# Nanobody mutations against a Rhodobacterales response regulator receiver protein

This largely helical site on a Rhodobacterales response regulator receiver protein mixes nonpolar side chains with charged and polar ones. A binder has to cover the former without stripping the latter of water and leaving them unpartnered.

Target sequence: MTKVLIVDDSPEDTEMLRRFCSELPSCVIETAASGSEGVARFEKWHADCVLLDYHLADNNGLSVLADLKARDPFVPVIVLSGRGSEELAAATMKAGATRYLTKRGLSLDMLRTAIEASIRWMQHAALSQRK

Starting nanobody: DVQLVESGGGLVQPGGSLRLSCAASGRTSSIKNMGWFRQAPGKEREFIGAIFLSDDFTTYALSEYGRFTISRDNSKNTLYLQMNSLRPEDTAVYYCAAAGEIFPPAPQYFDYWGQGTLVTVSS

This is the structural model for those sequences.
């Protein structure tokens, strides 16, 4: 059972991401329409992976990313943006994101692979730190 | 400390194959993962893939779609990058990197770097 939290204030983008995630085996999805709701939801429902929109009305994605990492440094966070840039990609990865993706041209296969790889990577990181 | 030296770069025709090597020396017992990055002119350094030295688990960037394979020798002092079906877009300086901790696959989380080896894919 894979728990995915979608933090995105666009109903259209949230529905697109929800549809992609519903194609994943044994996937349970929760959504939050704001950064503050996303962090609050994560505290109560510990997602295995977070899909985080960079541009949120109440906060920016970097602030939300920092809050999520403060709660669980090993939570995989995939940051998404509608319009990408090398500077934005570098900034999000520097802040601790596991992957950065643009929504333009995003496919089910791209998202599935990103989620699976991000979870596997951070699981190994967590096991490494415990030893 | 740890030193990484890449080799095997060069000129190759489109569709060809190339194997890069990375020799690790020094205090290698502290390293927990190794990986490959590349940087084309004017671009940001791009993650290719990495291997965890504890169990040889490997992961790859999405853009590679099975064309590249990471492996290492029995001595565990040499990392390889096998690149197949090369395209002009693969032209870049390829870097070997190593880390004492396993964190997100971004350049700032890797403690040790080689000086790079140039791969040129051109007809």
């Amino acid at each position: 059972m894979t728990k995915v939290l979608i933090v995105d204030d666009s109903p259209e983008d949230t529905e697109m991401l929800r549809r992609f995630c519903s194609e994943l085996p044994s996937c349970v999805i929760e959504t939050a329409a704001s950064g503050s709701e996303g962090v609050a939801r994560f505290e109560k429902w510990h997602a295995d992976c977070v899909l985080l929109d960079y541009h949120l009305a109440d906060n920016n994605g970097l602030s939300v990313l920092a809050d999520l990492k403060a709660r669980d440094p090993f939570v995989p966070v995939i940051v998404l943006s509608g319009r990408g840039s090398e500077e934005l990609a570098a900034a999000t990865m520097k802040a601790g994101a596991t992957r950065y993706l643009t929504k333009r041209g995003l496919s089910l296969d791209m998202l599935r692979t990103a989620i699976e790889a991000s979870i596997r990577w951070m699981q190994h990181a967590a096991l490494s730190q415990r030893k | 400390d740890v030193q990484l030296v890449e080799s095997g770069g060069g000129l190759v025709q489109p569709g060809g194959s190339l194997r890069l090597s990375c020799a690790a020396s020094g205090r290698t017992s502290s390293i927990k993962n190794m990986g490959w990055f590349r940087q084309a002119p004017g671009k940001e350094r791009e993650f290719i893939g990495a291997i965890f030295l504890s169990d040889d688990f490997t992961t790859y960037a999405l853009s590679e779609y099975g064309r590249f394979t990471i492996s290492r020798d029995n001595s565990k002092n040499t990392l390889y990058l096998q690149m197949n079906s090369l395209r002009p877009e693969d032209t870049a300086v390829y870097y070997c990197a190593a880390a004492g901790e396993i964190f997100p696959p971004a350049p700032q989380y890797f403690d040790y770097w080689g000086q790079g080896t140039l791969v040129t894919v051109s007809s």

All structures and binding effects were computed, and none was tested experimentally. Each mutant was made from, and compared with, the incumbent, the best design so far. Mutated positions belong to the binder, and numbering is sequential along each chain rather than by antibody convention.

## D to T at position 55, I to M at 102

The starting nanobody had no reliable placement on the target, so no contacts could be assigned to D55 in CDR2 or I102 in CDR3. When introduced into this binder, the pair impaired predicted binding. The mutant could not be placed either, leaving no structural explanation.

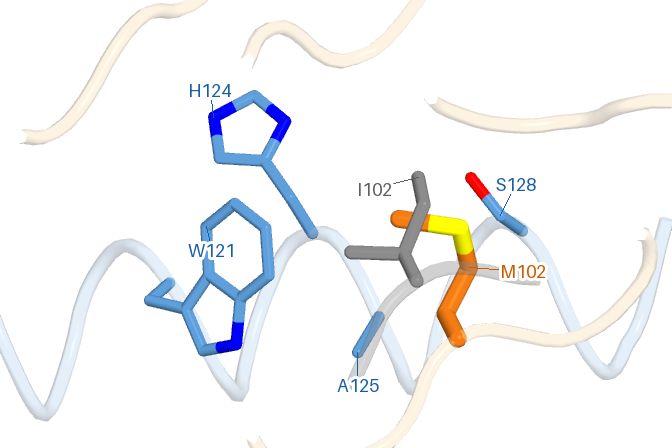
I to M at position 102 is shown with target W121, H124, A125 and S128, the old side chain gray, the new one orange and target residues blue. Here and below, any dashes link polar atoms that lie close in one sampled model; the discussion ignores those that don't recur across predictions.

## F to L at positions 52 and 57, Y to A at 109

These aromatics, F52 and F57 in CDR2 and Y109 in CDR3, likewise had no assignable partners. Within the binder, the changes increased predicted affinity, and this mutant became the incumbent. L52 lay against target W121 and H124, and L57 against target A117, R120 and W121, while A109 made no lasting contact. Less bulk may have let the loops settle, but no single mutation could be credited.

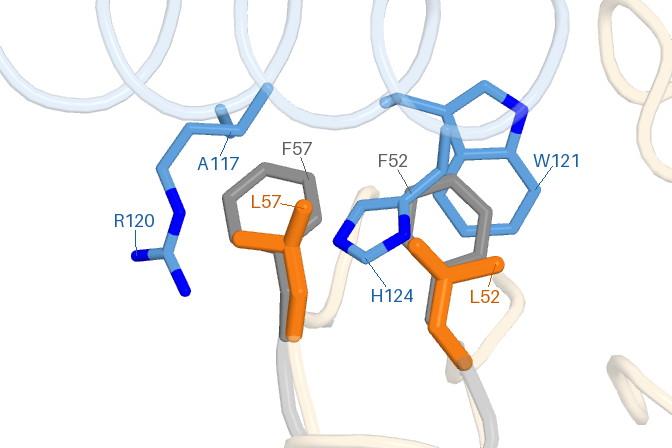
F to L at positions 52 and 57 appears with target A117, R120, W121 and H124, the old binder overlaid on the new pose.

## L to F at position 52, F to L at 103

L52 rested on target W121 and H124. In CDR3, F103 touched target Q129 and hydrogen-bonded through its backbone to target W121. For this binder, the pair greatly helped predicted binding and was carried forward.

F52 kept the same partners, and L103 kept the backbone bond without the Q129 contact. Framework K43, E44 and F47 gained packing on target E86, A90 and W121, respectively, and binder E46 no longer sat near the like-charged target E86. Binder D55 lost its salt bridge to target R120, and binder N33 its packing on target W121. Better overall seating plausibly outweighed those losses.

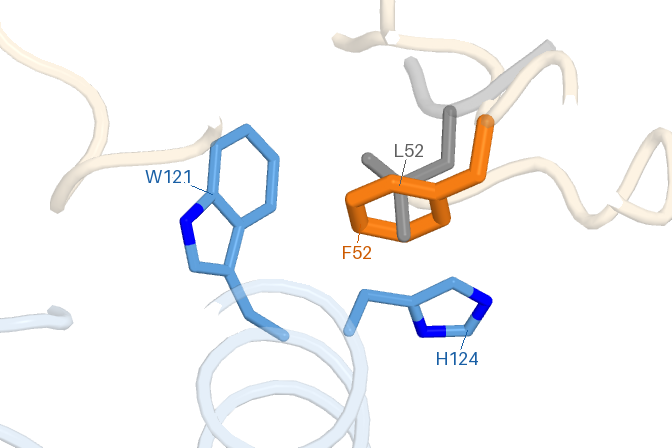
L to F at position 52 is shown beside target W121 and H124.

## F to I at position 52, E to F at 101, Q to E at 108

F52 met target W121 and H124, E101 grazed target Q129, and Q108 lay against target K94, hydrogen-bonding to its backbone. Together, these mutations severely impaired predicted binding. The nanobody shifted: I52 kept the same partners, F101 brushed target S128, and E108 only skimmed K94. Binder E44 and F47 lost their packing. Glutamate cannot donate glutamine's side-chain hydrogen bond, which may have contributed.

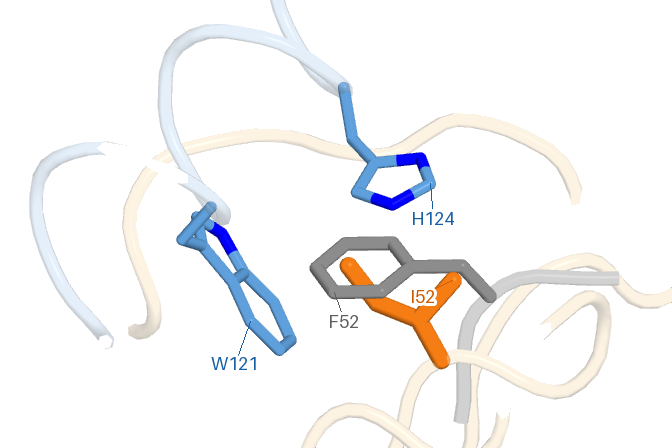
F to I at position 52 is shown beside target W121 and H124.

## L to W at position 57

In the incumbent, L57 contacted target R120 and H124. This change increased modelled affinity, giving a new incumbent. W57 extended across target A117, R120, W121 and H124, and binder D55 regained its salt bridge to R120, although binder Q108 lost its packing on target K94. The broad indole probably covered neighbouring helical turns more fully than leucine could.

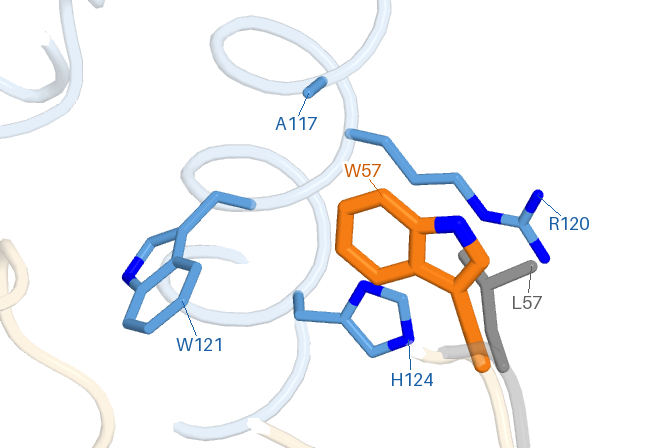
L to W at position 57 appears with target A117, R120, W121 and H124.

## L to V at position 103, Q to E at 108

The L103 backbone hydrogen-bonded to target W121, and Q108 to the backbone of target K94. For this binder, the pair strongly hindered predicted binding, and no reliable complex emerged. Valine's branching near the backbone or the loss of glutamine's hydrogen-bond donor could have unsettled CDR3.

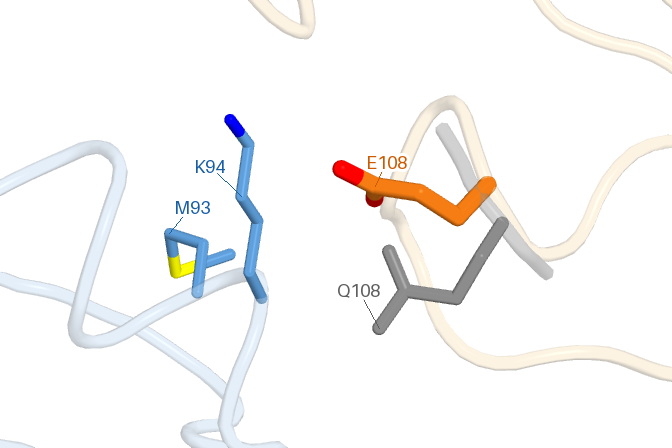
Q to E at position 108 is shown with target M93 and K94.

## N to G at position 33, G to V at 100, P to R at 104

N33 in CDR1 grazed target W121. In CDR3, G100 had no persistent partner, and P104 sat against target G96 and M122. When introduced together, the mutations greatly impaired predicted binding.

Neither G33 nor V100 held a target contact. R104 still met G96 and hydrogen-bonded to the backbones of target M93 and K94, but the salt bridges from binder E44 and D55 disappeared. Exchanging glycines and prolines alters backbone freedom, so a change in loop shape may have cost more than the new bonds returned.

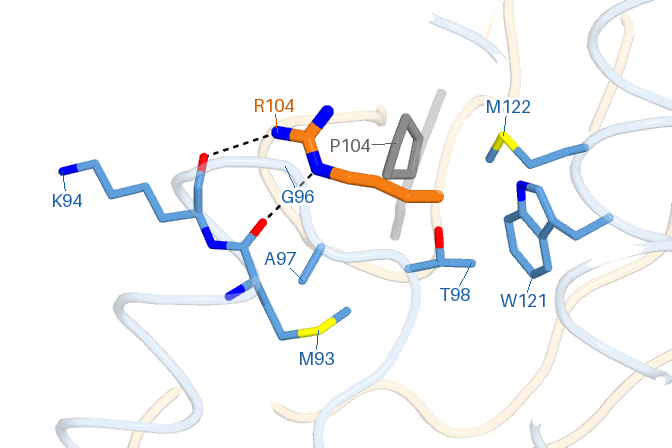
P to R at position 104 appears with target residues including M93, K94, G96 and M122.

## W to F at position 57, A to S at 106

W57 spanned target A117, R120, W121 and H124, while A106 in CDR3 brushed target M93 and K94. The changes sharply decreased predicted affinity. F57 reached only R120 and H124, S106 skimmed M93, and binder Q108 lost its hydrogen bond to K94. Either the smaller ring or the disturbance in CDR3 could have been responsible.

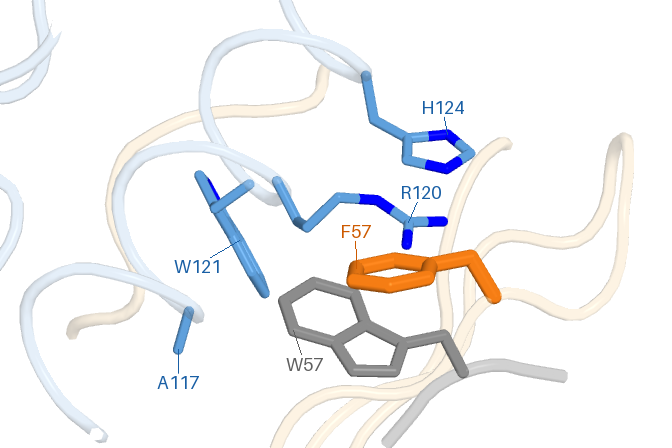
W to F at position 57 appears with target A117, R120, W121 and H124.

## E to D at position 101

Binder E101 made only glancing contact with target Q129. For this binder, the mutation greatly hindered predicted binding, leaving no dependable placement. Aspartate kept the charge on a side chain one methylene shorter, so reach or loop conformation may have mattered. The contacts did not explain so large an effect.

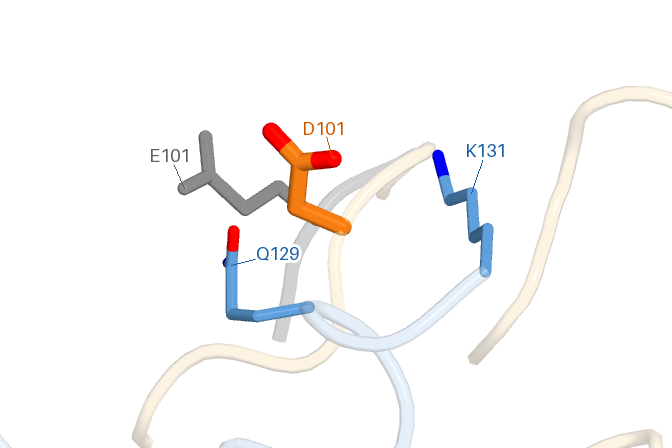
E to D at position 101 is shown with target Q129 and K131, the mutant overlaid on the incumbent's pose.

## S to F at position 29, F to D at 52

S29 in CDR1 had no regular contact, whereas F52 lay on target W121 and H124. When introduced into this binder, the pair severely impaired predicted binding, and the nanobody's position became uncertain. A carboxylate is costly to bury against tryptophan, making D52 the likelier cause, though it was not tested alone.

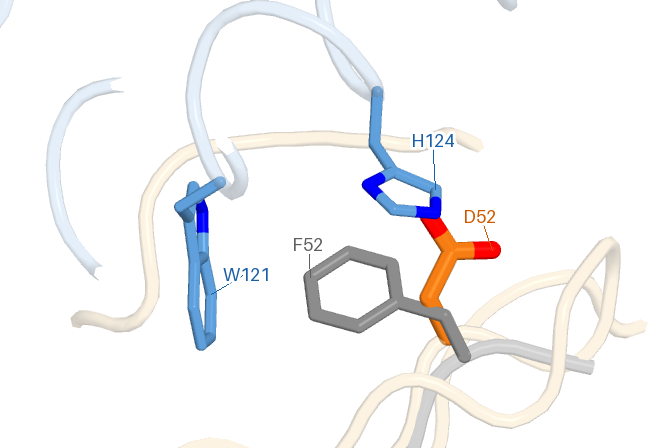
F to D at position 52 appears with target W121 and H124, the mutant overlaid on the incumbent's pose.

## F to L at position 52, W to F at 57, A to P at 106

F52 and W57 shared target W121 and H124, W57 also covered target A117 and R120, and A106 grazed target M93 and K94. The changes greatly decreased computed affinity. L52 kept its partners, F57 retained only A117 and R120, and P106 brushed target M93 and G96. The nanobody moved, losing framework contacts with target E86 and A90. Smaller CDR2 side chains or a stiffer CDR3 may have displaced it.

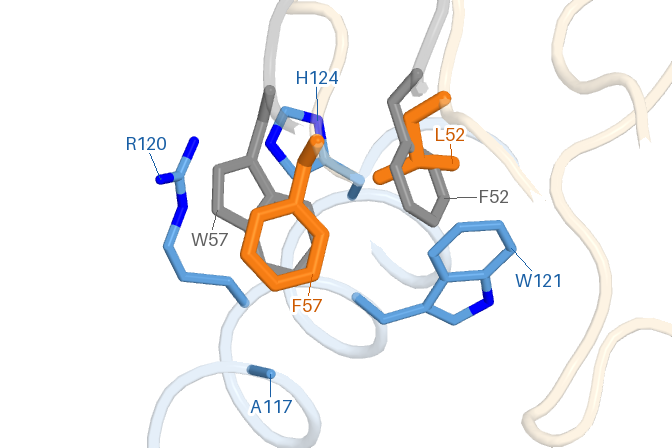
W to F at position 57 and F to L at 52 appear with target A117, R120, W121 and H124.

## F to L at position 52, D to E at 55, T to S at 59

In CDR2, F52 touched target W121 and H124, and D55 formed a salt bridge with target R120 and a hydrogen bond with H124. T59 hydrogen-bonded to target R99 and leaned on W121. For this binder, the combination strongly hindered predicted binding, with no trustworthy complex to inspect. These fairly conservative exchanges suggested that side-chain length and shape mattered, without showing where.

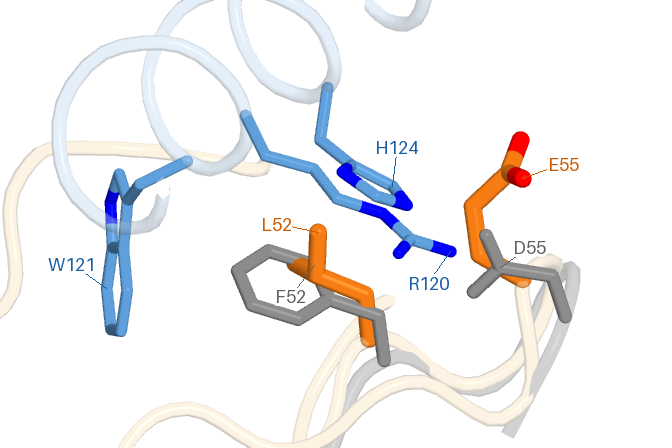
D to E at position 55 and F to L at 52 appear with target R120, W121 and H124, the mutant overlaid on the incumbent's pose.

## L to V at position 103

L103 engaged target W121 through its own backbone. Introduced alone, valine severely impaired predicted binding and left the placement unresolved. This mutation therefore sufficed for a large loss without Q to E at position 108. Both leucine and phenylalanine had supported the backbone bond, so valine's beta branching may have disfavoured the required loop shape.

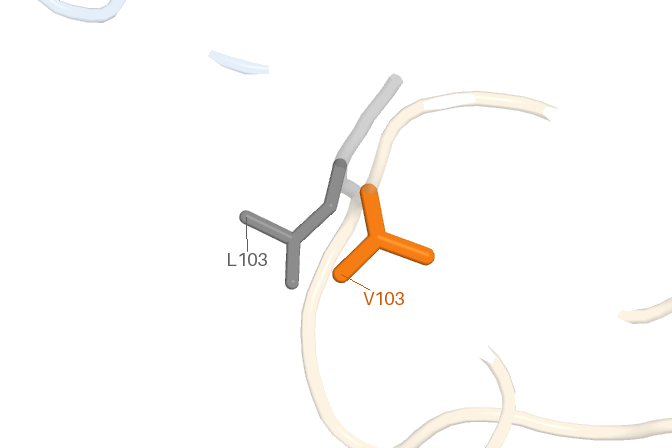
L to V at position 103 is shown, with no target residue near enough to draw.

## N to A at position 33

N33 lay at the edge of contact with target W121. The change greatly decreased predicted affinity. A33 still grazed W121, while binder L62 lost its packing on target M110. These small differences did not explain the result, although asparagine may have supported the neighbouring loops.

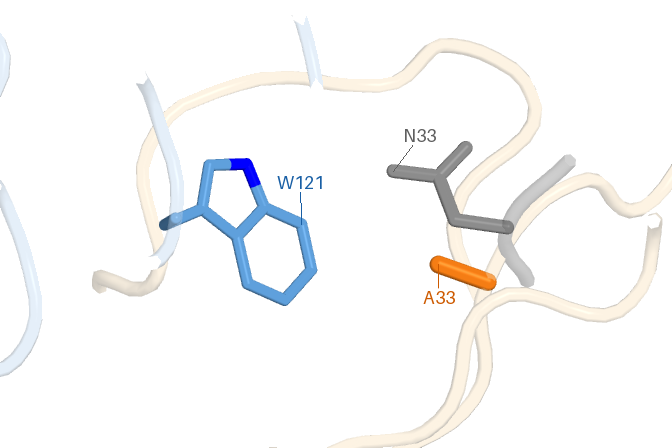
N to A at position 33 is shown beside target W121.

## W to F at position 57, T to Y at 59

W57 covered target A117, R120, W121 and H124, and T59 hydrogen-bonded to target R99 while touching W121. For this binder, the pair greatly hindered predicted binding. F57 kept only A117 and R120. Y59 met A117 and W121 and bonded to the backbone of target T98, but binder L62 left target L101, M110 and T113. Tyrosine's bulk may have lifted the framework away, though F57 could also have contributed.

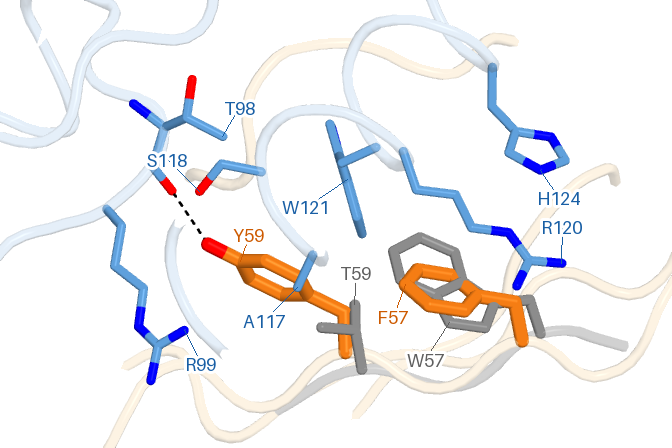
T to Y at position 59 and W to F at 57 appear with target residues including T98, R99, A117, R120 and W121.

## The resulting design and the target's preferences

The best design overall carried F to W at position 57, F to L at 103 and Y to A at 109, and was predicted to bind far better than the start.

Final sequence: DVQLVESGGGLVQPGGSLRLSCAASGRTSSIKNMGWFRQAPGKEREFIGAIFLSDDWTTYALSEYGRFTISRDNSKNTLYLQMNSLRPEDTAVYYCAAAGEILPPAPQAFDYWGQGTLVTVSS

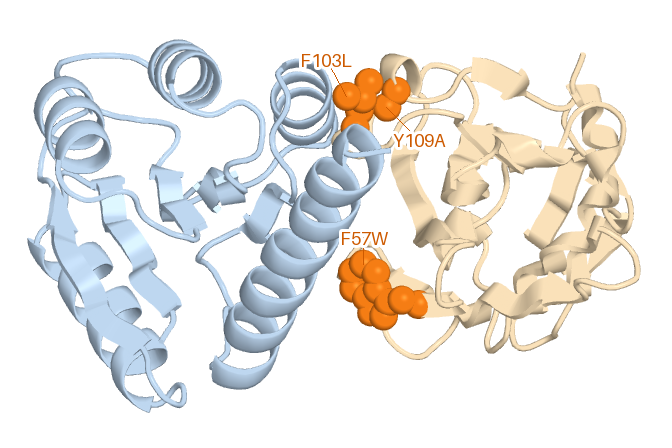
The whole complex is shown with the target pale blue, the binder pale orange and side chains that differ from the start as orange spheres.

The predictions favoured surrounding target W121 and H124 with nonpolar side chains: tryptophan at binder position 57 and, less directly supported, phenylalanine at 52, with F47, A50, I102 and P105 also meeting W121. Leucine at 103 suited the backbone bond to that tryptophan, while binder P104 and L62 covered other nonpolar patches.

Around this core, the favoured design paired binder D55 with target R120, K43 with target E86 and E44 with target K94. Binder T59 hydrogen-bonded to target R99, and Q108 to the K94 backbone, though none of these pairings was tested in isolation.

The predictions argued most directly against valine at 103, aspartate at 101 and alanine at 33, and also disfavoured every combination that replaced W57 with phenylalanine. They favoured keeping binder N33 and E101 despite their faint contacts: a residue that hardly met the target was not necessarily free to change.